User: How does a small helical protein cover a greasy patch on its target while also satisfying the charged and polar groups around it? The target here is the IIA component of a glucose-subfamily PTS system from Clostridia, possibly just one domain of it, and the binder is a 71-residue minibinder.

Target sequence: MFEFLKKKVVAPDDVLAAPIKGMAVPSSSINDPTFGQEMLGKGMAIEPSEGKLYSPIDGSVAVVIDTKHALSIVSDNGAEILMHVGLDTVKLKGKYFTPKVSVGDKVKKGDLILEFDIDALKGEGFDVITPIIICNSDIYKEVKTNVGQEVSVGDTIIELTK

Starting binder: NLRDRVRRLFREIQKNPLNPEYRQRFVDRALEIIDAHDPNSDDIEDIRLIDILIIMFILYASWLAALAAAQ

Here is the predicted structure of the unmutated complex.
């Protein structure tokens, strides 16, 4: 009986860990219509308490934007993940951001990928909220987000099921 | 206007985000918008949208190039 019911429970195809320490919040909390209305795909955000960003999953680095405030990882199973540190931080033209990876690098869950001076960003009046977006979320039956609590690096924040 | 064009592209690609023809259209349209954008604009909403558009353009263009090389 129970073994038959287990066939109906679909395990997630990818599990994303929190890439940064902070408060996990829904996308609607982001003060930017593109992210807040999920126009790039389903996801969530973290309001960070520290300036270190870690890979949420095993995969490869697909994008490190020239202004260094955002990057994308493609997971080994094909999830296309965008992480964008702060709002309007493109204006800093790379100031306060130090990538630890390059395009084409293989990464494991928990690898350090970006450092940023969070106190400097806040001191210049930037919102440091960090969207975490599944850019190809339409291929998944479910994008489950775990929000409403403090997270540490490694805590599960997103589960993807095809 | 610029914002409407960019937002339309984002919505359209989400309908079929792994289809090579849809990604090629996105890349072509995104490039047109990026090339036409005034690089001296100080409109923060436009700067923000172009930032994100460039990121998505690079992601999809790189994917399309890898797909073509494998054929």

Advisor: Nonpolar surfaces gain from being buried, but polar groups that lose their water need new partners. This site has both: the target's Phe35, Leu40, Val63, Ile65 and Leu82 share it with His69, His84 and acids such as Glu80, Asp88 and Asp138. The structures and binding effects that follow are computed, so they are plausible estimates rather than measurements.

User: What does R23V do to the starting binder?

Advisor: Arg23, on the binder's second helix, forms a salt bridge with the target's Glu80. With valine there, the variant ranks far lower and cannot be placed reliably on the target. A short, uncharged side chain has no way to pair with the acid, which probably explains the loss.

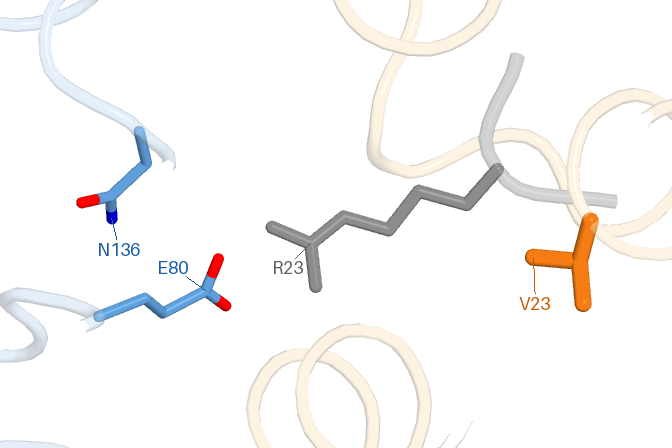
R23V is overlaid on the earlier pose, with the old side chain in gray, the new one in orange, and target residues Glu80 and Asn136 in blue. Only one of the repeated predictions is pictured each time, with dashes for its possible hydrogen bonds; only those that persist from model to model count as bonds in the text.

User: What about I44L/L59P?

Advisor: Both sit on the binder's third helix, Ile44 against the target's Asp88 and Lys91, and Leu59 against its Val63. The pair is predicted to destabilize the complex greatly, leaving no dependable binding geometry. Proline tends to break helices and is the natural suspect, although the two edits are not separated.

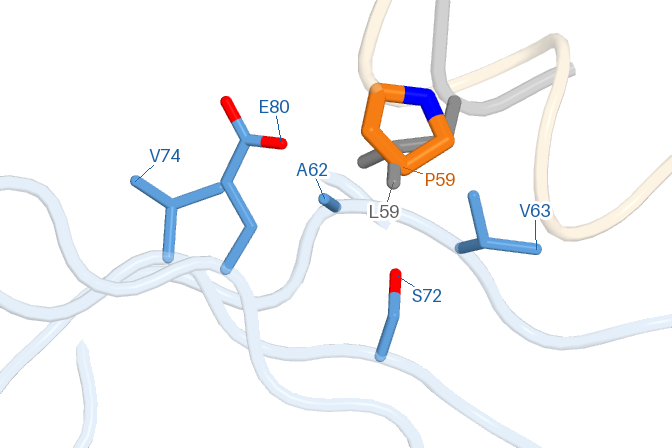
L59P is shown with target residues Val63, Ser72, Val74 and Glu80.

User: How does Q14N fare?

Advisor: Gln14, on the binder's first helix, rests on the target's Leu40 and hydrogen-bonds to its backbone. Predicted affinity decreases sharply, and the binder's position becomes uncertain. Asparagine keeps the amide but is one carbon shorter, so it may fail to reach that backbone.

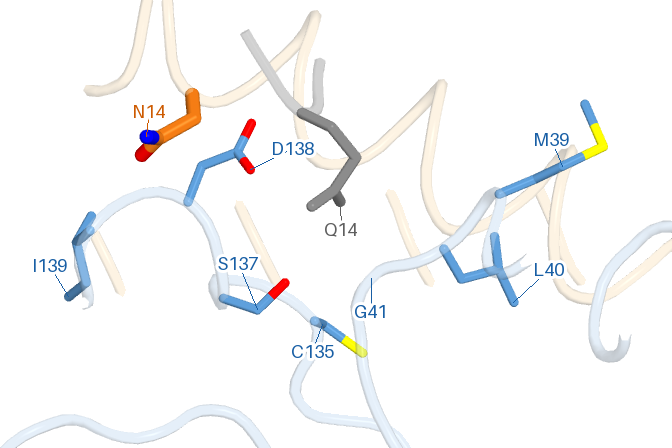
Q14N is overlaid on the earlier pose near target residues Leu40, Gly41 and Cys135.

User: And R23N?

Advisor: This puts a polar side chain in place of the binder arginine paired with target Glu80. The modelled interface deteriorates severely, with no clear bound arrangement. Taken with the valine variant, this suggests that the position needs arginine's charge, its reach, or both.

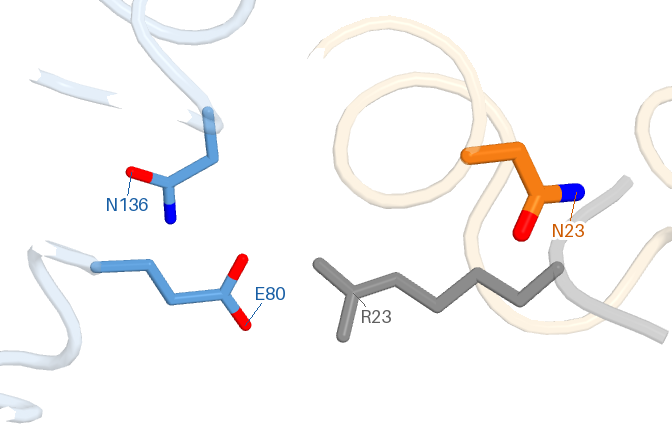
R23N is laid onto the earlier pose beside target residues Glu80 and Asn136.

User: What happens with I44N/D51T?

Advisor: Binder Ile44 lies against target Asp88 and Lys91, while Asp51, also on the binder's third helix, hydrogen-bonds to target His69 and His84 and touches Val90. The variant is expected to reduce affinity greatly, and no trustworthy pose emerges. Threonine may be unable to bridge the histidines as a carboxylate does, but either edit could be responsible.

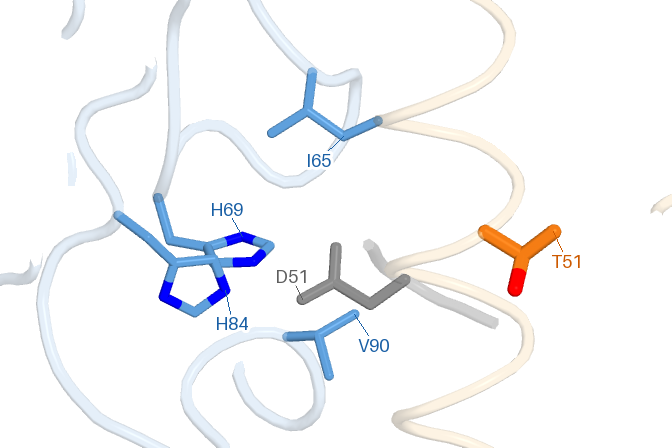
D51T is superimposed on the earlier pose with target residues His69, His84 and Val90.

User: What does Q14G do?

Advisor: It removes the binder side chain that bonds to the backbone of target Leu40. This variant ranks far below the start, and its placement is unresolved. As with asparagine, lost reach is a likely cause, and glycine may also loosen the helix.

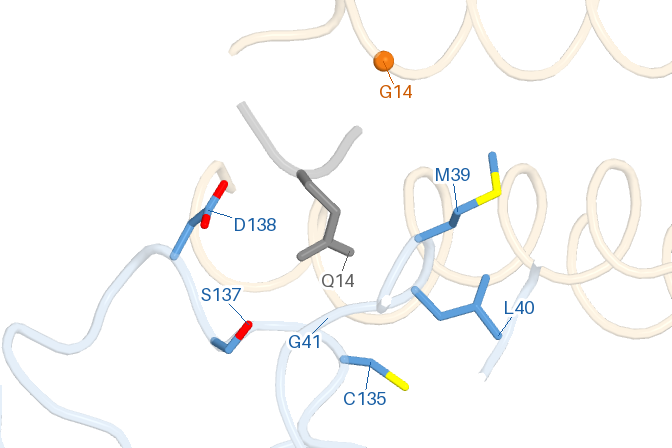
Q14G is laid onto the earlier pose near target residues Met39, Leu40 and Gly41.

User: How about L18D?

Advisor: Leu18, in the loop after the binder's first helix, touches the target's Ile139. Predicted affinity increases, and this variant becomes the working design, the base for further edits and comparisons. Asp18 touches the same isoleucine, so the contacts do not explain the gain.

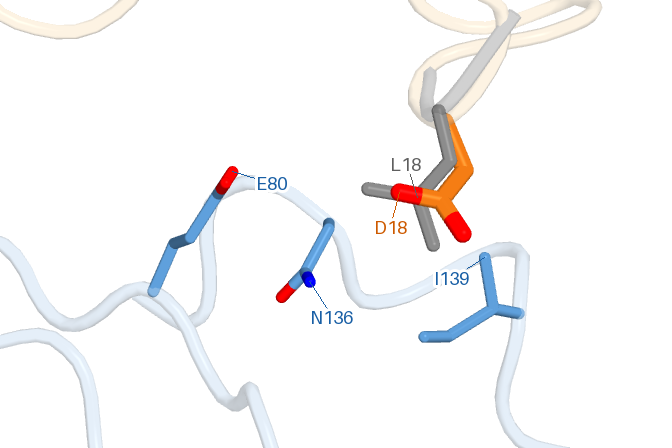
L18D appears with target residues Glu80, Asn136 and Ile139.

User: What does R23I/D51S do on that background?

Advisor: It replaces both the binder arginine that pairs with target Glu80 and the aspartate that bonds to target His69 and His84. Together the edits are predicted to destabilize the complex severely, and the binder finds no convincing position. The result fits the other replacements of Arg23, so the cost of changing Asp51 alone is unknown.

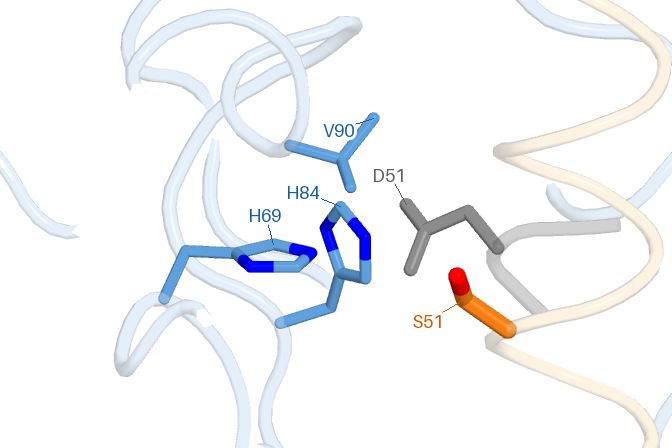
D51S is shown with target residues His69, His84 and Val90.

User: And R48L?

Advisor: In the working design, Arg48 on the third helix lies against the target's Asp88 and forms a salt bridge with it. Leucine ranks far lower, with no reliable pose to inspect. This acidic loop of the target probably needs a positive partner, which a hydrocarbon side chain cannot supply.

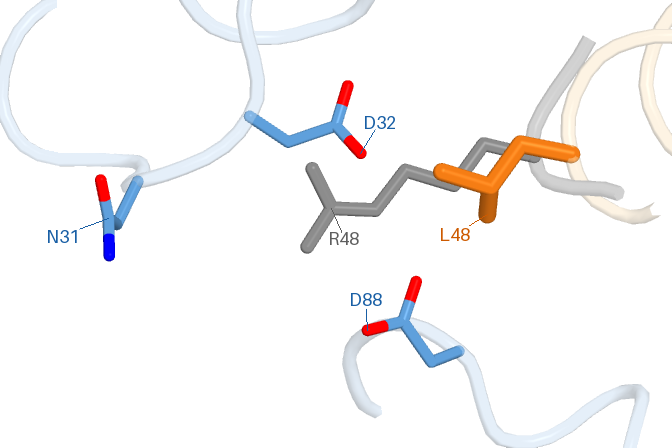
R48L is drawn beside target residues Asn31, Asp32 and Asp88.

User: What comes of R7Y/I58F?

Advisor: Arg7 on the binder's first helix contacts target Met39, and Ile58 on its third contacts target Val63. The modelled interface improves, and both edits join the working design.

Tyr7 keeps the Met39 contact and also rests on target Thr34, hydrogen-bonding to its side chain and backbone. Phe58 spans target Val63 and Ile65. Elsewhere, binder Arg11 meets target Met39, while binder Gln14 and Ile52 stop packing against target Leu40 and Thr34, respectively. Both rings plausibly cover more surface, but neither can be credited alone.

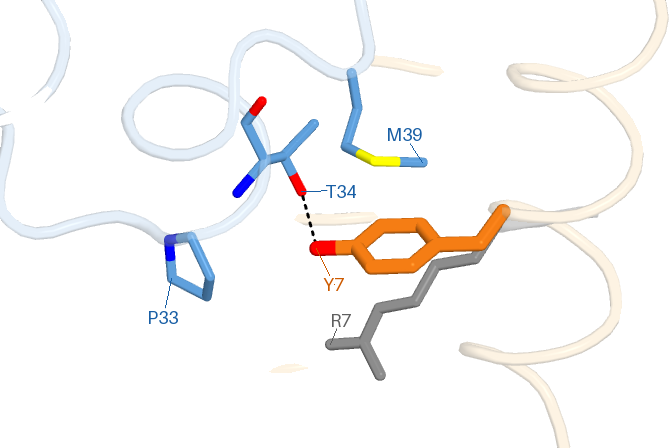
R7Y is shown with target residues Pro33, Thr34 and Met39.

User: What about D18R/I55Y?

Advisor: Binder Asp18 touches target Ile139, and Ile55, on the binder's third helix, touches target Ile65. Predicted affinity decreases steeply. Arg18 still meets Ile139, while Tyr55 reaches target Val63, Leu82 and Cys135 and hydrogen-bonds to Ser72. Despite other gains, including a salt bridge from binder Arg48 to target Asp32, binder Tyr7 loses its hold on target Thr34. The bulky ring may shift the binder, though the charge reversal could also contribute.

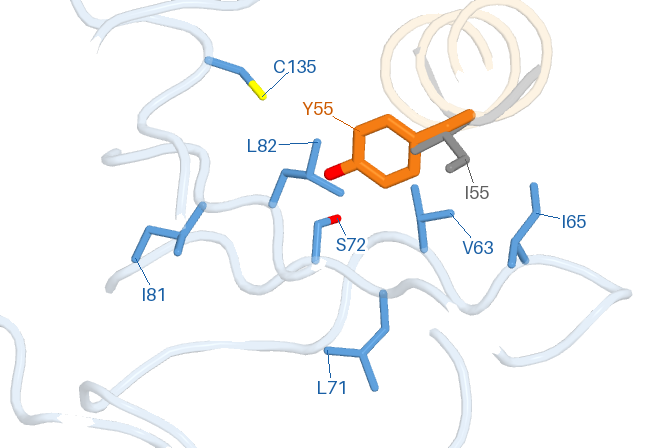
I55Y appears among target residues Val63, Ile65, Ser72, Leu82 and Cys135.

User: How does Q14R compare?

Advisor: In the working design, Gln14 hydrogen-bonds to the backbone of target Leu40 and Cys135. Arginine is expected to enhance affinity, and the edit is carried forward. Arg14 bonds to the backbone of target Glu38, lies against Gly41 and Asp138, and forms a salt bridge with Asp138. A long hydrogen-bond donor with a positive charge seems to suit this acidic rim. That apparently outweighs some lost packing by binder Phe10 and Pro17, and the approach of binder Asp18 to the like-charged target Glu80.

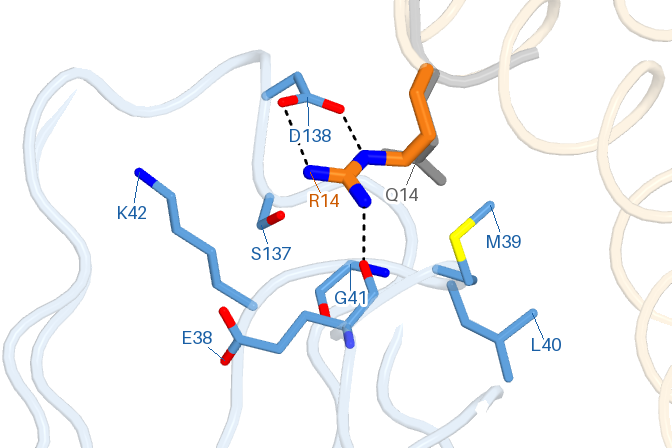
Q14R is shown with target residues Glu38, Leu40, Gly41 and Asp138.

User: What does L59I change?

Advisor: Binder Leu59 now rests on target Cys135. The variant ranks about level with the working design, so leucine stays. Ile59 contacts target Val63, Ser72 and Leu82, and binder Trp63 gains a hydrogen bond to target Glu80. One arrangement seems to be traded for another of similar worth.

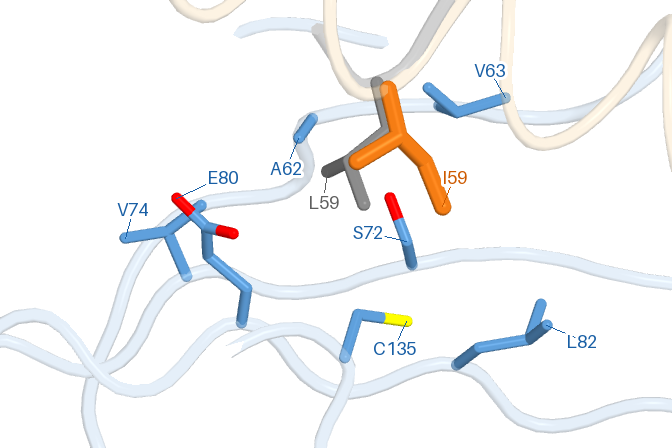
L59I is drawn with target residues Val63, Ser72, Leu82 and Cys135.

User: And W63K?

Advisor: Trp63, on the binder's third helix, only grazes the target's Glu80. The edit is predicted to destabilize the complex. Lys63 also just brushes that acid, forming no salt bridge, while binder Met56 gains contact with target Leu40. These contacts do not account for the decline.

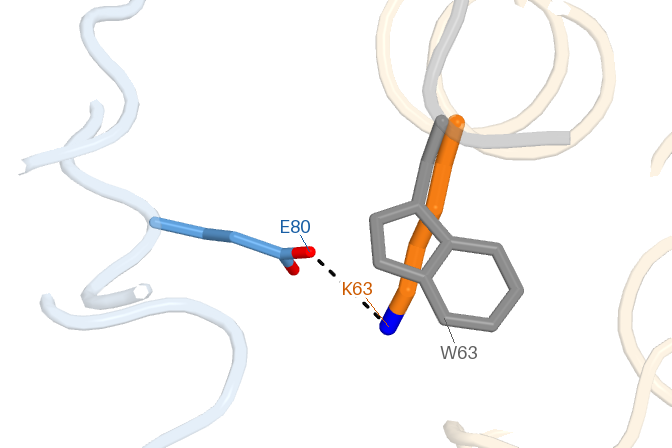
W63K is shown beside target residue Glu80.

User: What happens with L59D/S62A?

Advisor: Binder Leu59 touches target Cys135, and Ser62, a turn further along the same helix, hardly meets target Ala62. Predicted affinity is essentially unchanged, and neither edit is kept. The new alanine remains marginal, while Asp59 touches target Val63, hydrogen-bonds to Ser72 and sits near Glu80. Binder Trp63 also bonds to that glutamate, so the added hydrogen bonds may offset repulsion between the acids.

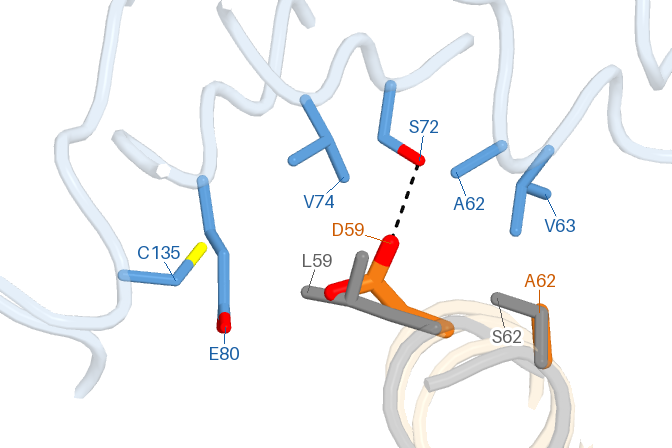
L59D/S62A appears with target residues Ala62, Val63, Ser72 and Glu80.

User: How about R14F?

Advisor: Binder Arg14 engages the backbone of target Glu38 and the charge of Asp138. With phenylalanine, the modelled interface deteriorates greatly. The ring merely skims target Met39 and Asp138, and although binder Asp18 no longer crowds target Glu80, that does not compensate. Bulk is apparently no substitute for the far-reaching hydrogen bonds of glutamine or arginine.

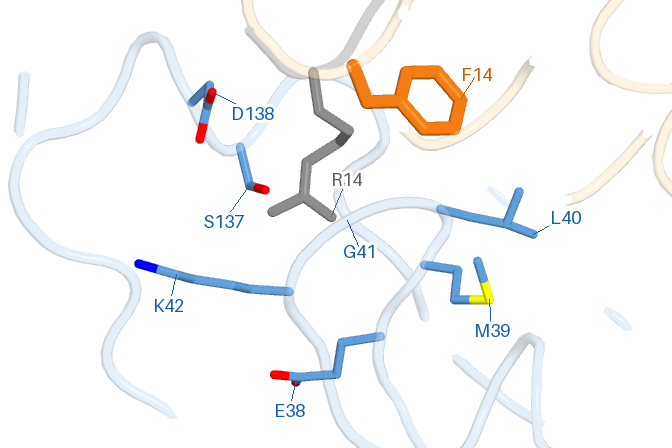
R14F is shown with target residues Glu38, Met39, Gly41 and Asp138.

User: What does M56Q do?

Advisor: Met56, on the binder's third helix, lies against target Cys135. The ranking hardly moves, and the working design keeps methionine. Gln56 makes only glancing contact with target Leu40, Leu82 and Cys135, and binder Leu59 shifts from target Cys135 to Glu80. Close packing on the cysteine seems to contribute little.

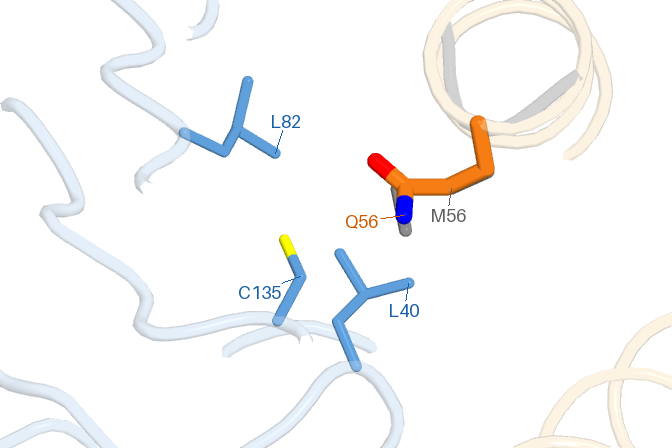
M56Q is drawn near target residues Leu40, Leu82 and Cys135.

User: And I44K/I55W?

Advisor: Binder Ile44 now only brushes target Asp88 and Lys91, whereas binder Ile55 nestles against target Ile65, Ala70 and Leu82. The pair is expected to reduce affinity. Lys44 has no lasting target contact, and Trp55 spreads across target residues including Phe35, Val63, Leu82 and His84, with a hydrogen bond to Ser72. Nearby contacts rearrange, and binder Arg48 stops packing against target Asp88. As with tyrosine, a large ring may disturb the fit even while adding contacts, though neither variant isolates that edit.

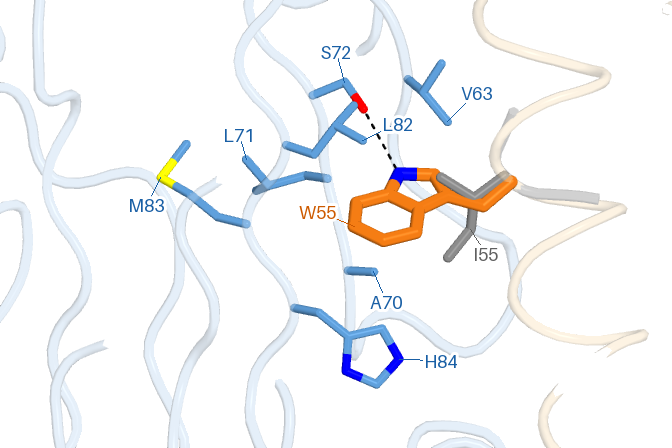
I55W appears among target residues Phe35, Val63, Ser72, Leu82 and His84.

User: What about P17N?

Advisor: Pro17, in the binder's loop, touches target Asp138 and Ile139. Predicted affinity stays about the same, and proline is retained. Asn17 meets target Asn136 and Ile139, and binder Met56 picks up target Leu40, which suggests that this edge accommodates either side chain.

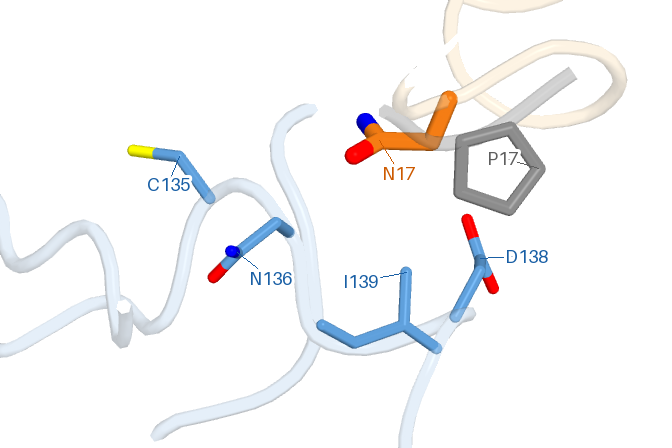
P17N is shown with target residues Asn136, Asp138 and Ile139.

User: Which design ranks highest overall?

Advisor: The working design carrying R7Y/Q14R/L18D/I58F does. It ranks far higher than the start, and its interface is predicted with confidence.

Its sequence is: NLRDRVYRLFREIRKNPDNPEYRQRFVDRALEIIDAHDPNSDDIEDIRLIDILIIMFFLYASWLAALAAAQ

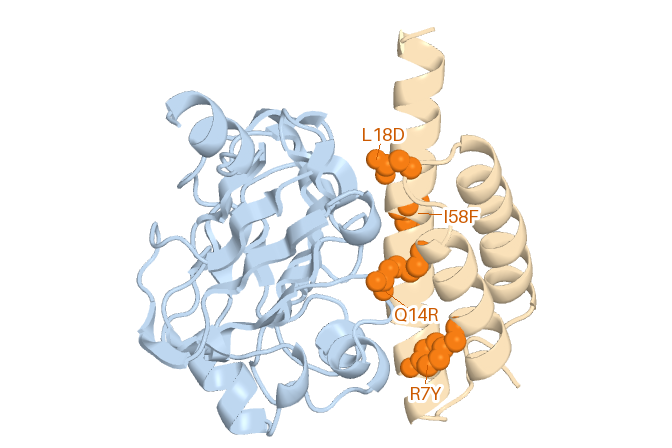
The whole final complex is shown with the target in pale blue, the binder in pale orange, and the side chains that differ from the start as orange spheres.

User: So what does this target want from a binder?

Advisor: The predictions favor long, positive side chains facing the target's acids: binder Arg14 with Asp138, Arg23 with Glu80, and Arg48 with Asp88. Single edits support each of these. They also favor aspartate over leucine at binder position 18, for unclear reasons, and Tyr7 together with Phe58, the first on target Thr34 and Met39 and the second on target Val63 and Ile65.

In the modelled nonpolar patch, binder Phe10 and Ile52 cover target Leu40, though neither is varied, and the moderately sized binder Ile55 fits against target Ile65, Ala70 and Leu82. Binder Asp51 looks worth keeping for target His69 and His84, on the evidence of paired edits only. Binder positions 17, 56 and 59 tolerate some change without predicted gain.

The predictions argue against short side chains or phenylalanine at binder position 14, uncharged replacements at 23 and 48, and lysine in place of Trp63. Less certainly, because other edits accompany them, they disfavor proline at 59 and large aromatic rings at 55.